# Designing a minibinder against a GAF domain-containing protein

The starting design is a 76-residue minibinder that rests helices and a strand against its target, a GAF domain-containing protein. All structures and binding outcomes described here come from computational prediction rather than measurement.

Target sequence: MFAVSENVAYDELERRLRALLRNERDFIANAANFAAFVYHEVSGVNWAGFYLATPTSELVLGPFCGRPACSRLPPGSGVCGAAATNRATLVVDDVDAFADHIACDTASRSEIVVPVFADGSFVGVFDCDSPLPARFTEADRAGLELLLGVFTQSLRQPTSAP

Starting binder sequence: SEEEEELRKIRAKLARLAMRILRKREKGDDDDDDDKQEYRELFAELFSYYRDKGKPPTIRIYFDREKGKISVSISN

In silico complex, binder last:
Amino acid sequence: MFAVSENVAYDELERRLRALLRNERDFIANAANFAAFVYHEVSGVNWAGFYLATPTSELVLGPFCGRPACSRLPPGSGVCGAAATNRATLVVDDVDAFADHIACDTASRSEIVVPVFADGSFVGVFDCDSPLPARFTEADRAGLELLLGVFTQSLRQPTSAP
Amino acid sequence: SEEEEELRKIRAKLARLAMRILRKREKGDDDDDDDKQEYRELFAELFSYYRDKGKPPTIRIYFDREKGKISVSISN
């Protein structure tokens, strides 16, 4: 019951996120604000952040909000690694059910990881955790992918000169 | 279809391997690198059926501890 997403108005969050990221194209700035936005605006989230692609397929910690996490994830390992390797969204209703799970923070019970593409190139994954089981529904997957689209579009938007 | 049957087989292998890994952890054994590599390869095989679909598929994974089963569902 508590793990079912409800009352998250992703359409409204989309509009607010567009306003937040307006006139900025810097990847780090926008990723940091995106992670903080999701952390604070999507109920039941205790960690939200990016793991960024490297030439060796290792993932490195990017901007995030939440408790400290692993700085690097070995290639293909964990939910993030699986999402990265397979270029696929993974929704894990119980992290203990994912046999290749890396427990950087033991408070998490459910997780969604979405691959992120900028200009058609894979740039990393967005990882969102909850201490609630089965927190991330189909509505949350669709909503988070919508918000990530706003983020990636912001990297190419026209800006006033900084 | 042949594709649906193959996907069912891959999901079943994935579930059995996940249970094997979990049982070893419950005994206090360290994770076996060969088991983890096989797990990753099964995921890659599963995803190969969804490659080139225009958008990534969604995989949902949960563990029914009362029944000792891992369930994997896939949607586009």

The binder's first strand pairs with the target, backbone to backbone: I59 hydrogen bonds to target T89 and V91, and I61 to target V91 and D93. Binder residues I21, Y39, F43, I61 and F63 gather around the target's A97, F98 and A99, while binder F47 covers target N86, A88 and L90. Salt bridges join binder K36 and R40 to target D100, binder R60 to target D93, and binder R65 to target D94 and D96.

Each round makes replacements in the best binder so far, called the reference, and compares the result with it.

## Round 1: L22->Y

Relative to the starting design, L22->Y is predicted to make a far better binder. The leucine, in the first helix, has no lasting contact with the target, whereas tyrosine lies against target D96. Its longer, flat side chain probably bridges a gap, and its hydroxyl suits a polar surface. Binder I61 also gains contact with target V92, and F63 with target D94. This variant becomes the reference.

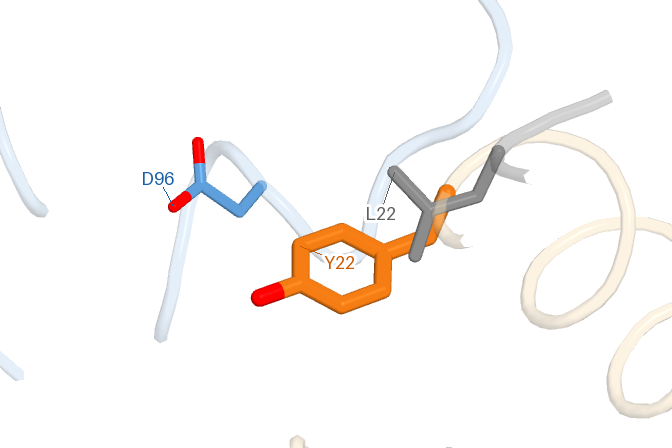
L22->Y beside target D96, with the old side chain in gray, the new one in orange and target residues in blue. Here and below, any dashes link polar atoms that lie close in one sampled model; the text counts only contacts that most of the models share.

## Round 2: A18->G/R25->H/F63->V

Put simply, A18->G/R25->H/F63->V makes the binder stick much less tightly in the prediction. In the first helix, histidine loses R25's hydrogen bond to the backbone of target A99, and glycine, which tends to loosen helices, replaces an alanine that only grazes the target. On the strand, F63 covers target D94, D96 and A97, but valine keeps only D94. Any of these could contribute, and the reference stands.

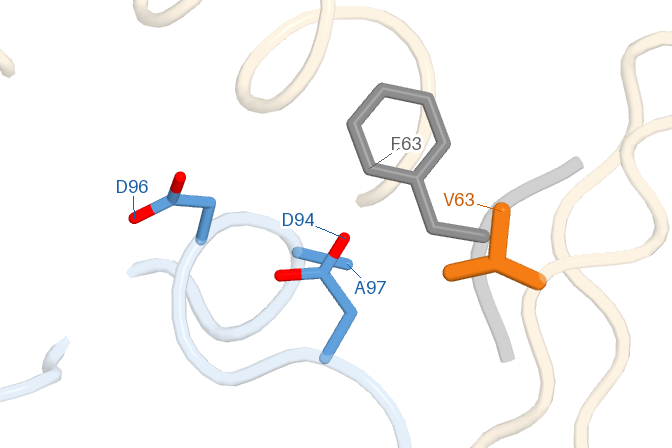
F63->V with target D94, D96 and A97.

## Round 3: K36->H/F43->V

Applied to the reference, K36->H/F43->V is predicted to be highly detrimental to binding. Both positions lie in the second helix. Histidine gains a hydrogen bond to target D100, which the lysine only brushes in this reference. Valine, however, loses F43's contact with target F98. Leaving that hydrophobic ring less covered is a plausible cost, though the two effects cannot be separated. Neither replacement is kept.

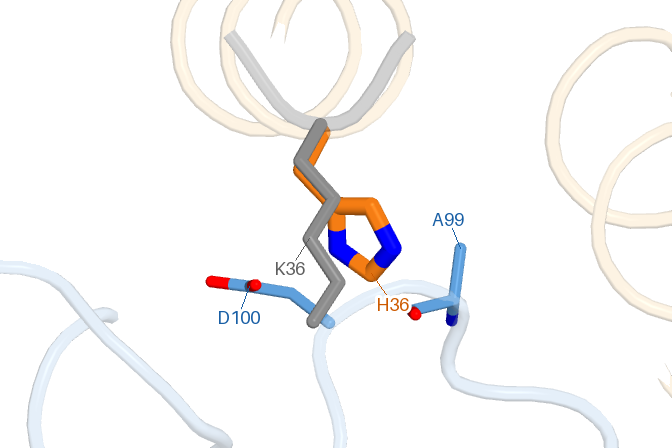
K36->H near target A99 and D100.

## Round 4: R25->F/R40->Q

R25->F/R40->Q pushes predicted binding sharply downward. Phenylalanine rests on target D96 but cannot supply R25's hydrogen bond to the target backbone. In the second helix, R40 forms a salt bridge with target D100 and a hydrogen bond with target S77, while the shorter, neutral glutamine merely skims target G76. The added ring contact apparently fails to repay these polar losses, and both arginines stay.

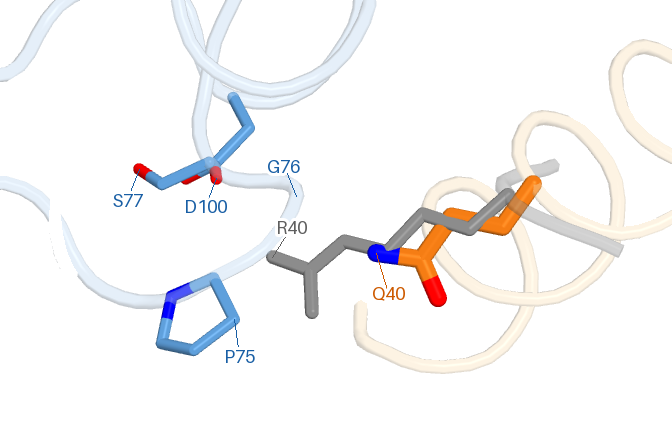
R40->Q with target P75, G76, S77 and D100.

## Round 5: R40->F/P57->A/R65->K

The R40->F/P57->A/R65->K variant shows far poorer predicted binding. It cannot be placed on the target with confidence, so its contacts are unknown. Chemically, phenylalanine cannot reproduce R40's salt bridge to target D100, alanine relaxes the loop before the strand, and lysine offers target D94 and D96 fewer hydrogen bond donors than R65 does. The reference is unchanged.

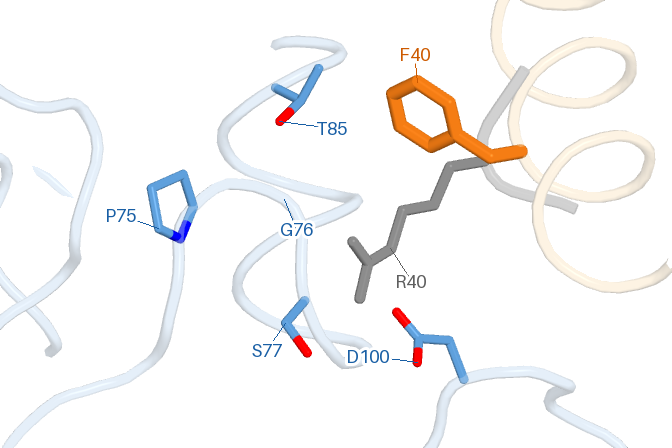
The site of R40->F, with target G76, S77 and D100 among the surrounding residues.

## Round 6: D30->K/F43->M/Y62->K

Predicted binding after D30->K/F43->M/Y62->K is better than that of the reference. Methionine preserves the contact with target F98 that valine lost, suggesting that position 43 needs hydrophobic reach more than an aromatic ring. On the strand, K62 settles against target D93, which tyrosine hardly reaches. Loop position 30 makes no persistent contact before or after, although added positive charge may suit this acidic face. The credit cannot be divided, and all three replacements enter the reference.

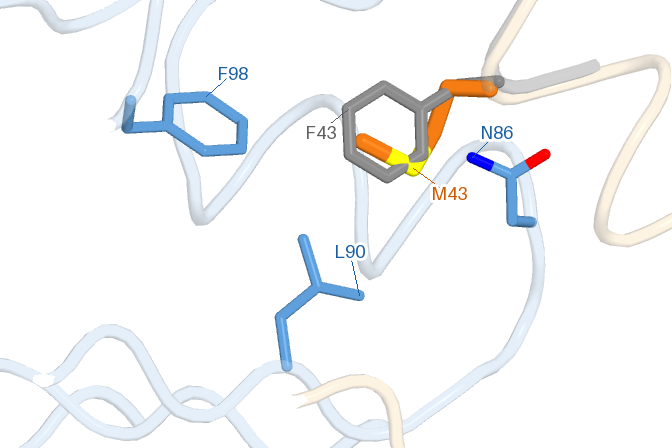
F43->M among target N86, L90 and F98.

## Round 7: P57->N/R60->I

Relative to the reference, P57->N/R60->I makes a much poorer binder in the model. Asparagine, unlike proline, has a backbone NH, and loop position 57 now joins the pairing with target T89. But isoleucine forfeits R60's salt bridge to target D93, its hydrogen bond to the backbone of target F136, and most of its packing. These losses probably outweigh the longer pairing, and the variant is set aside.

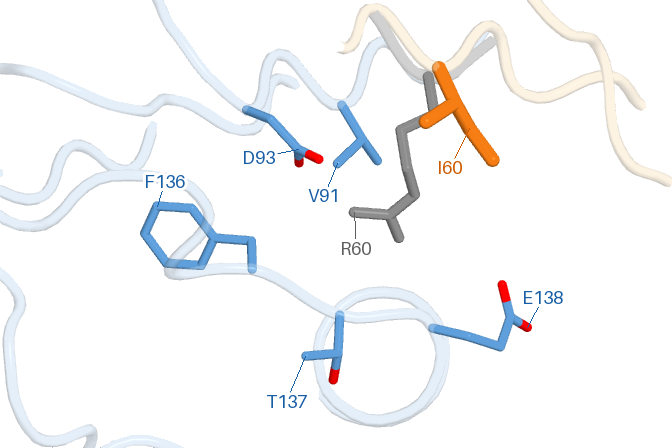
R60->I with target V91, D93, F136, T137 and E138.

## Round 8: K36->E/P56->G

K36->E/P56->G is expected to make the binder stick less tightly. In this reference K36 forms a salt bridge with target D100, and glutamate puts a like charge there instead. Glycine also gives up the loop proline's light touch on target R87 and A88. Repulsion is the most evident explanation, though a more flexible loop may add to it. Neither is retained.

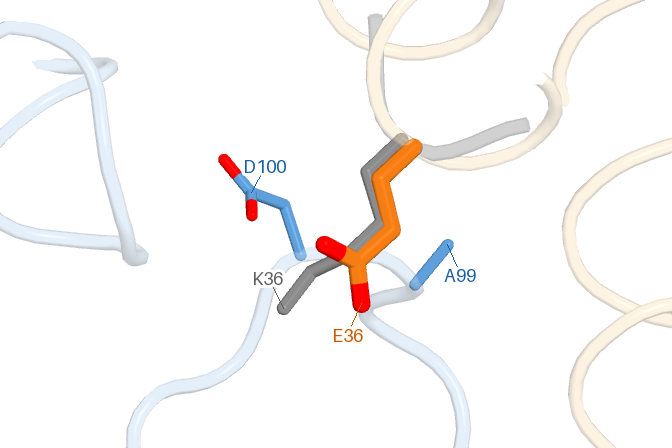
K36->E near target A99 and D100.

## Round 9: A18->Y/F63->A

Applied to this binder, A18->Y/F63->A is predicted to be strongly detrimental. Tyrosine reaches from the first helix onto target A97, F98 and A99, but alanine gives up F63's packing on target D94 and A97. Binder Y22 also leaves target D96, and I61 leaves target A97. A new ring on the helix does not appear to substitute for the one on the strand, and may itself crowd its neighbors. The reference stands.

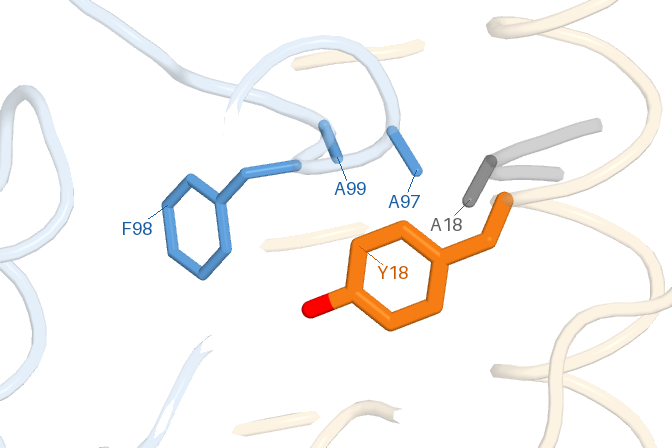
A18->Y with target A97, F98 and A99.

## Round 10: R40->Q/F63->I

R40->Q/F63->I drives computed binding well down. Glutamine hydrogen bonds to target D100 this time, but without arginine's charge pairing. Isoleucine touches target D94 and loses A97, while binder R65 loses its salt bridge to target D96. Keeping a residue broadly polar or broadly hydrophobic seems insufficient for this pair of positions, and both replacements are dropped.

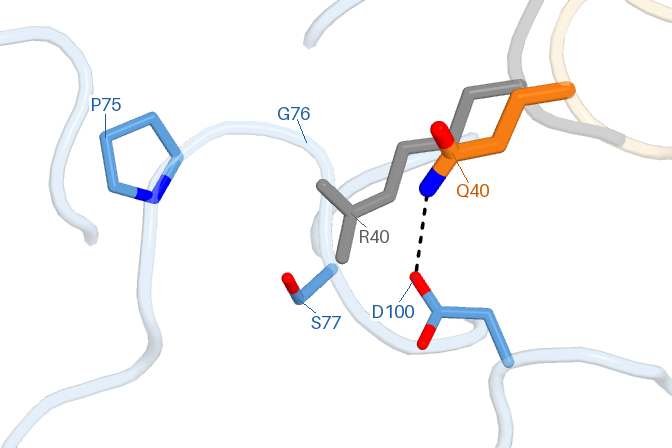
R40->Q beside target P75, G76, S77 and D100.

## Round 11: I59->V/S73->R

The I59->V/S73->R variant shows better predicted binding. Valine, a good strand former like isoleucine, maintains the backbone pairing with target T89 and V91 and adds packing on target L90. Position 73, on the second strand, makes no regular target contact as either residue. Elsewhere, binder K62 forms a salt bridge with target D93, and R40 bonds to the backbone of target G76. A closer strand fit or the extra positive charge could be responsible. Both replacements are carried forward.

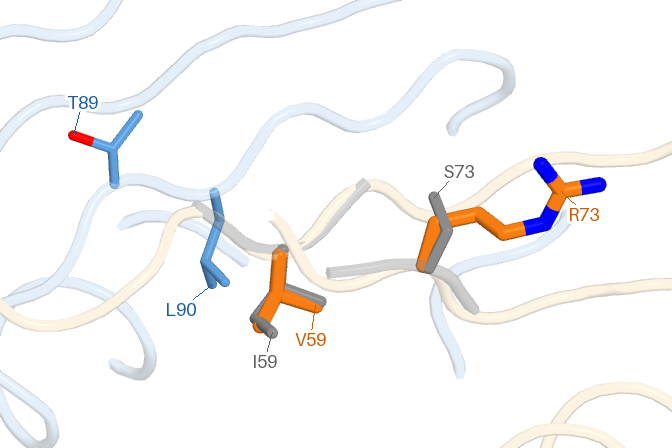
I59->V/S73->R, with target T89 and L90.

## Round 12: A18->M/F63->L

Predicted binding after A18->M/F63->L is worse than that of the reference. Methionine gains contact with target A99, and leucine retains F63's contacts with target D94 and A97, so the local contacts do not explain the decline. Farther away, binder R40 loses target G76 and F47 loses target L90, which may reflect a shift in how the binder sits. The reference is kept.

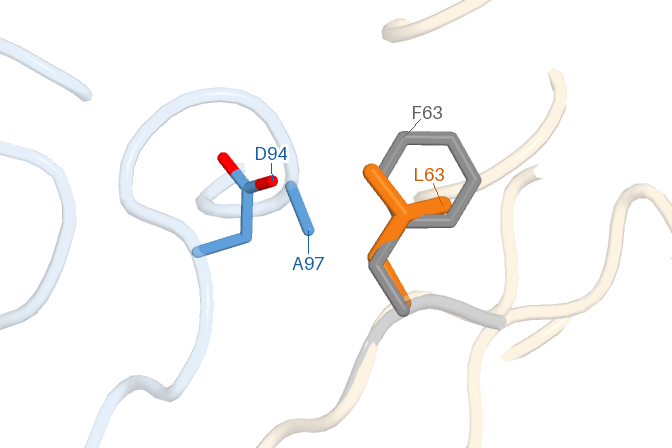
F63->L with target D94 and A97.

## Round 13: Y39->F

Relative to the reference, Y39->F is predicted to make a poorer binder. Only a hydroxyl is removed from this second-helix residue, and the ring still lies on target F98 and A99. Among distant changes, binder K55 loses its salt bridge to target E145 and I61 loses target V92, while other contacts appear. No direct contact accounts for the result. Tyrosine stays.

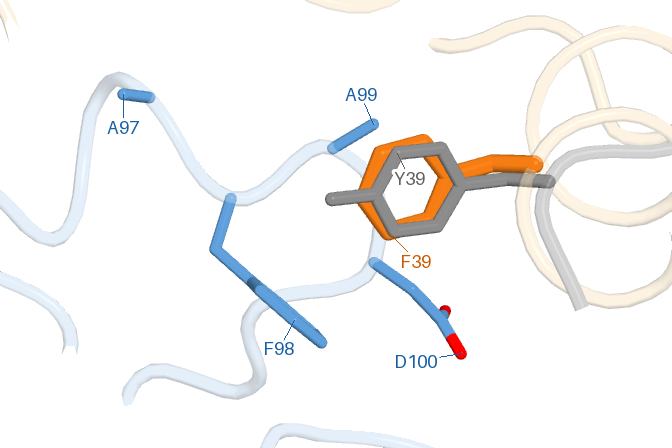
Y39->F with target A97, F98, A99 and D100.

## Round 14: D52->G

Put simply, D52->G leaves the binder sticking about as before in the prediction. This loop position has no sustained target contact with either residue, which probably explains its tolerance. With no gain, the replacement is not adopted.

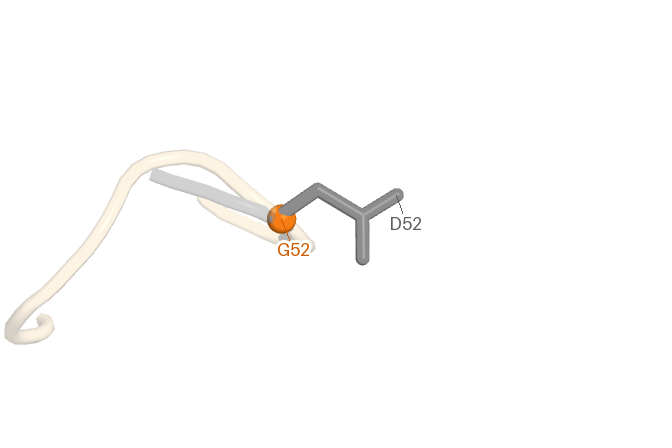
D52->G, with no target residue close enough to be drawn.

## Round 15: K55->R/F63->L

Applied to the reference, K55->R/F63->L is predicted to be very detrimental. In the loop before the strand, arginine loses K55's salt bridge to target E145 yet remains near the like charge of target R141, plausibly leaving repulsion without compensation. Leucine here holds target D94 but not A97, so it appears a less dependable cover than phenylalanine. The reference remains.

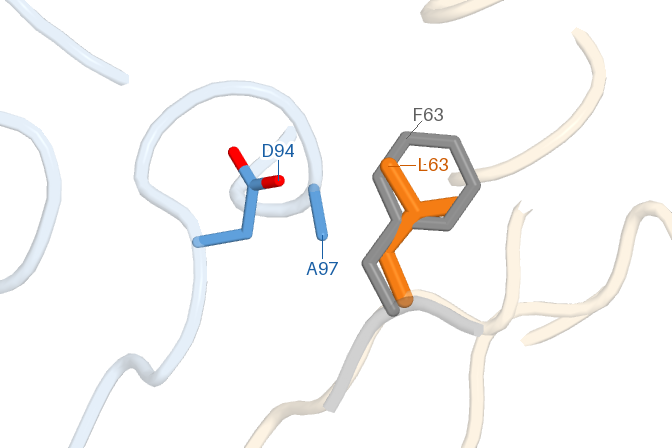
F63->L beside target D94 and A97.

## Round 16: F47->N/R65->N

F47->N/R65->N pushes predicted binding far downward. No reliable bound arrangement emerges, so only the old contacts can guide an explanation. Asparagine is too small and polar to imitate F47 on target A88 and L90, and it lacks the charge that loop residue R65 offers target D94 and D96. Either loss could matter, and neither replacement is kept.

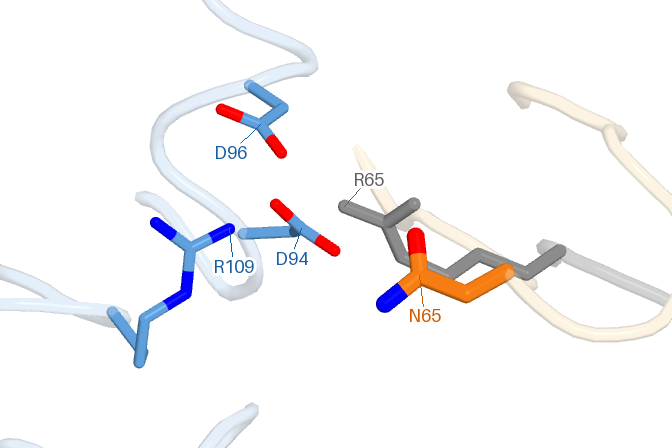
R65->N with target D94, D96 and R109, the variant being laid onto the earlier design's pose.

## Round 17: Y22->F/Y39->S

The Y22->F/Y39->S variant shows essentially unchanged predicted binding. Phenylalanine spreads over target D94, D96 and A97, where Y22 meets only D96. Serine abandons target F98 and just grazes A99. A gain at one position may offset a loss at the other, but neither is tested alone. Position 22 seems able to do without its hydroxyl, and position 39, in this combination, without its ring. The reference is retained.

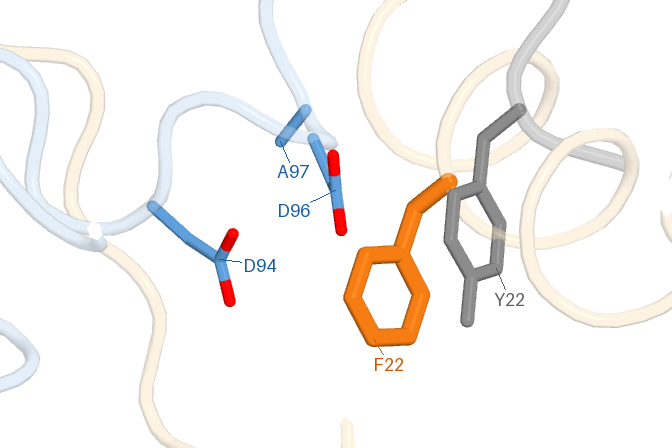
Y22->F with target D94, D96 and A97.

## The final design

The best design is the reference from round 11, carrying L22->Y/D30->K/F43->M/I59->V/Y62->K/S73->R. It is predicted to bind far better than the start, with a confidently modelled interface.

Final binder sequence: SEEEEELRKIRAKLARLAMRIYRKREKGDKDDDDDKQEYRELMAELFSYYRDKGKPPTVRIKFDREKGKISVRISN

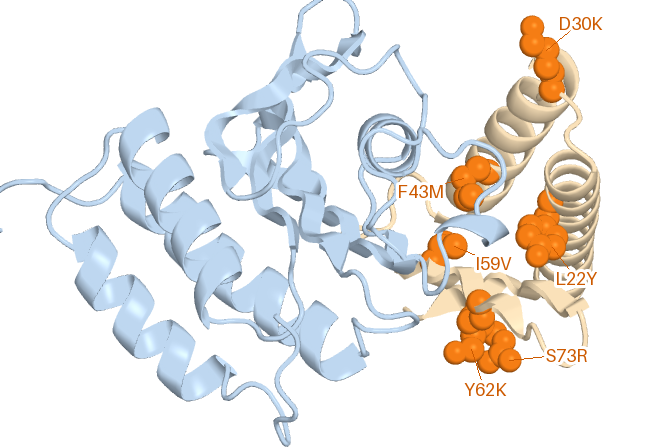
The whole final complex, with the target in pale blue, the binder in pale orange and side chains that differ from the start as orange spheres.

## What this target wants from a binder

The predictions favor a strand that pairs with target T89, V91 and D93 through binder V59 and I61, with hydrophobic cover alongside it. An aromatic residue at binder position 22, against target D96, has the clearest support, since tyrosine brings a large predicted gain by itself. Also favored are phenylalanine at 63 over target D94 and A97, phenylalanine at 47 over target A88 and L90, and a long hydrophobic side chain at 43 near target F98. Tyrosine is preferred to phenylalanine at 39.

Around this center, the predictions favor positive side chains facing the target's acids: binder K36 and R40 at D100, R60 and K62 at D93, R65 at D94 and D96, and K55 at E145. Binder R25, R40 and R60 also hydrogen bond to the target backbone.

The changes to avoid are neutralizing those arginines, placing an acid next to target D100, shrinking F47 or F63, and cutting position 43 down to valine. These cautions are inferred from combined replacements, so they are less certain position by position. Several variants gain contacts yet lose predicted binding, so the predictions favor new contacts that leave the existing packing and charge pairs largely intact.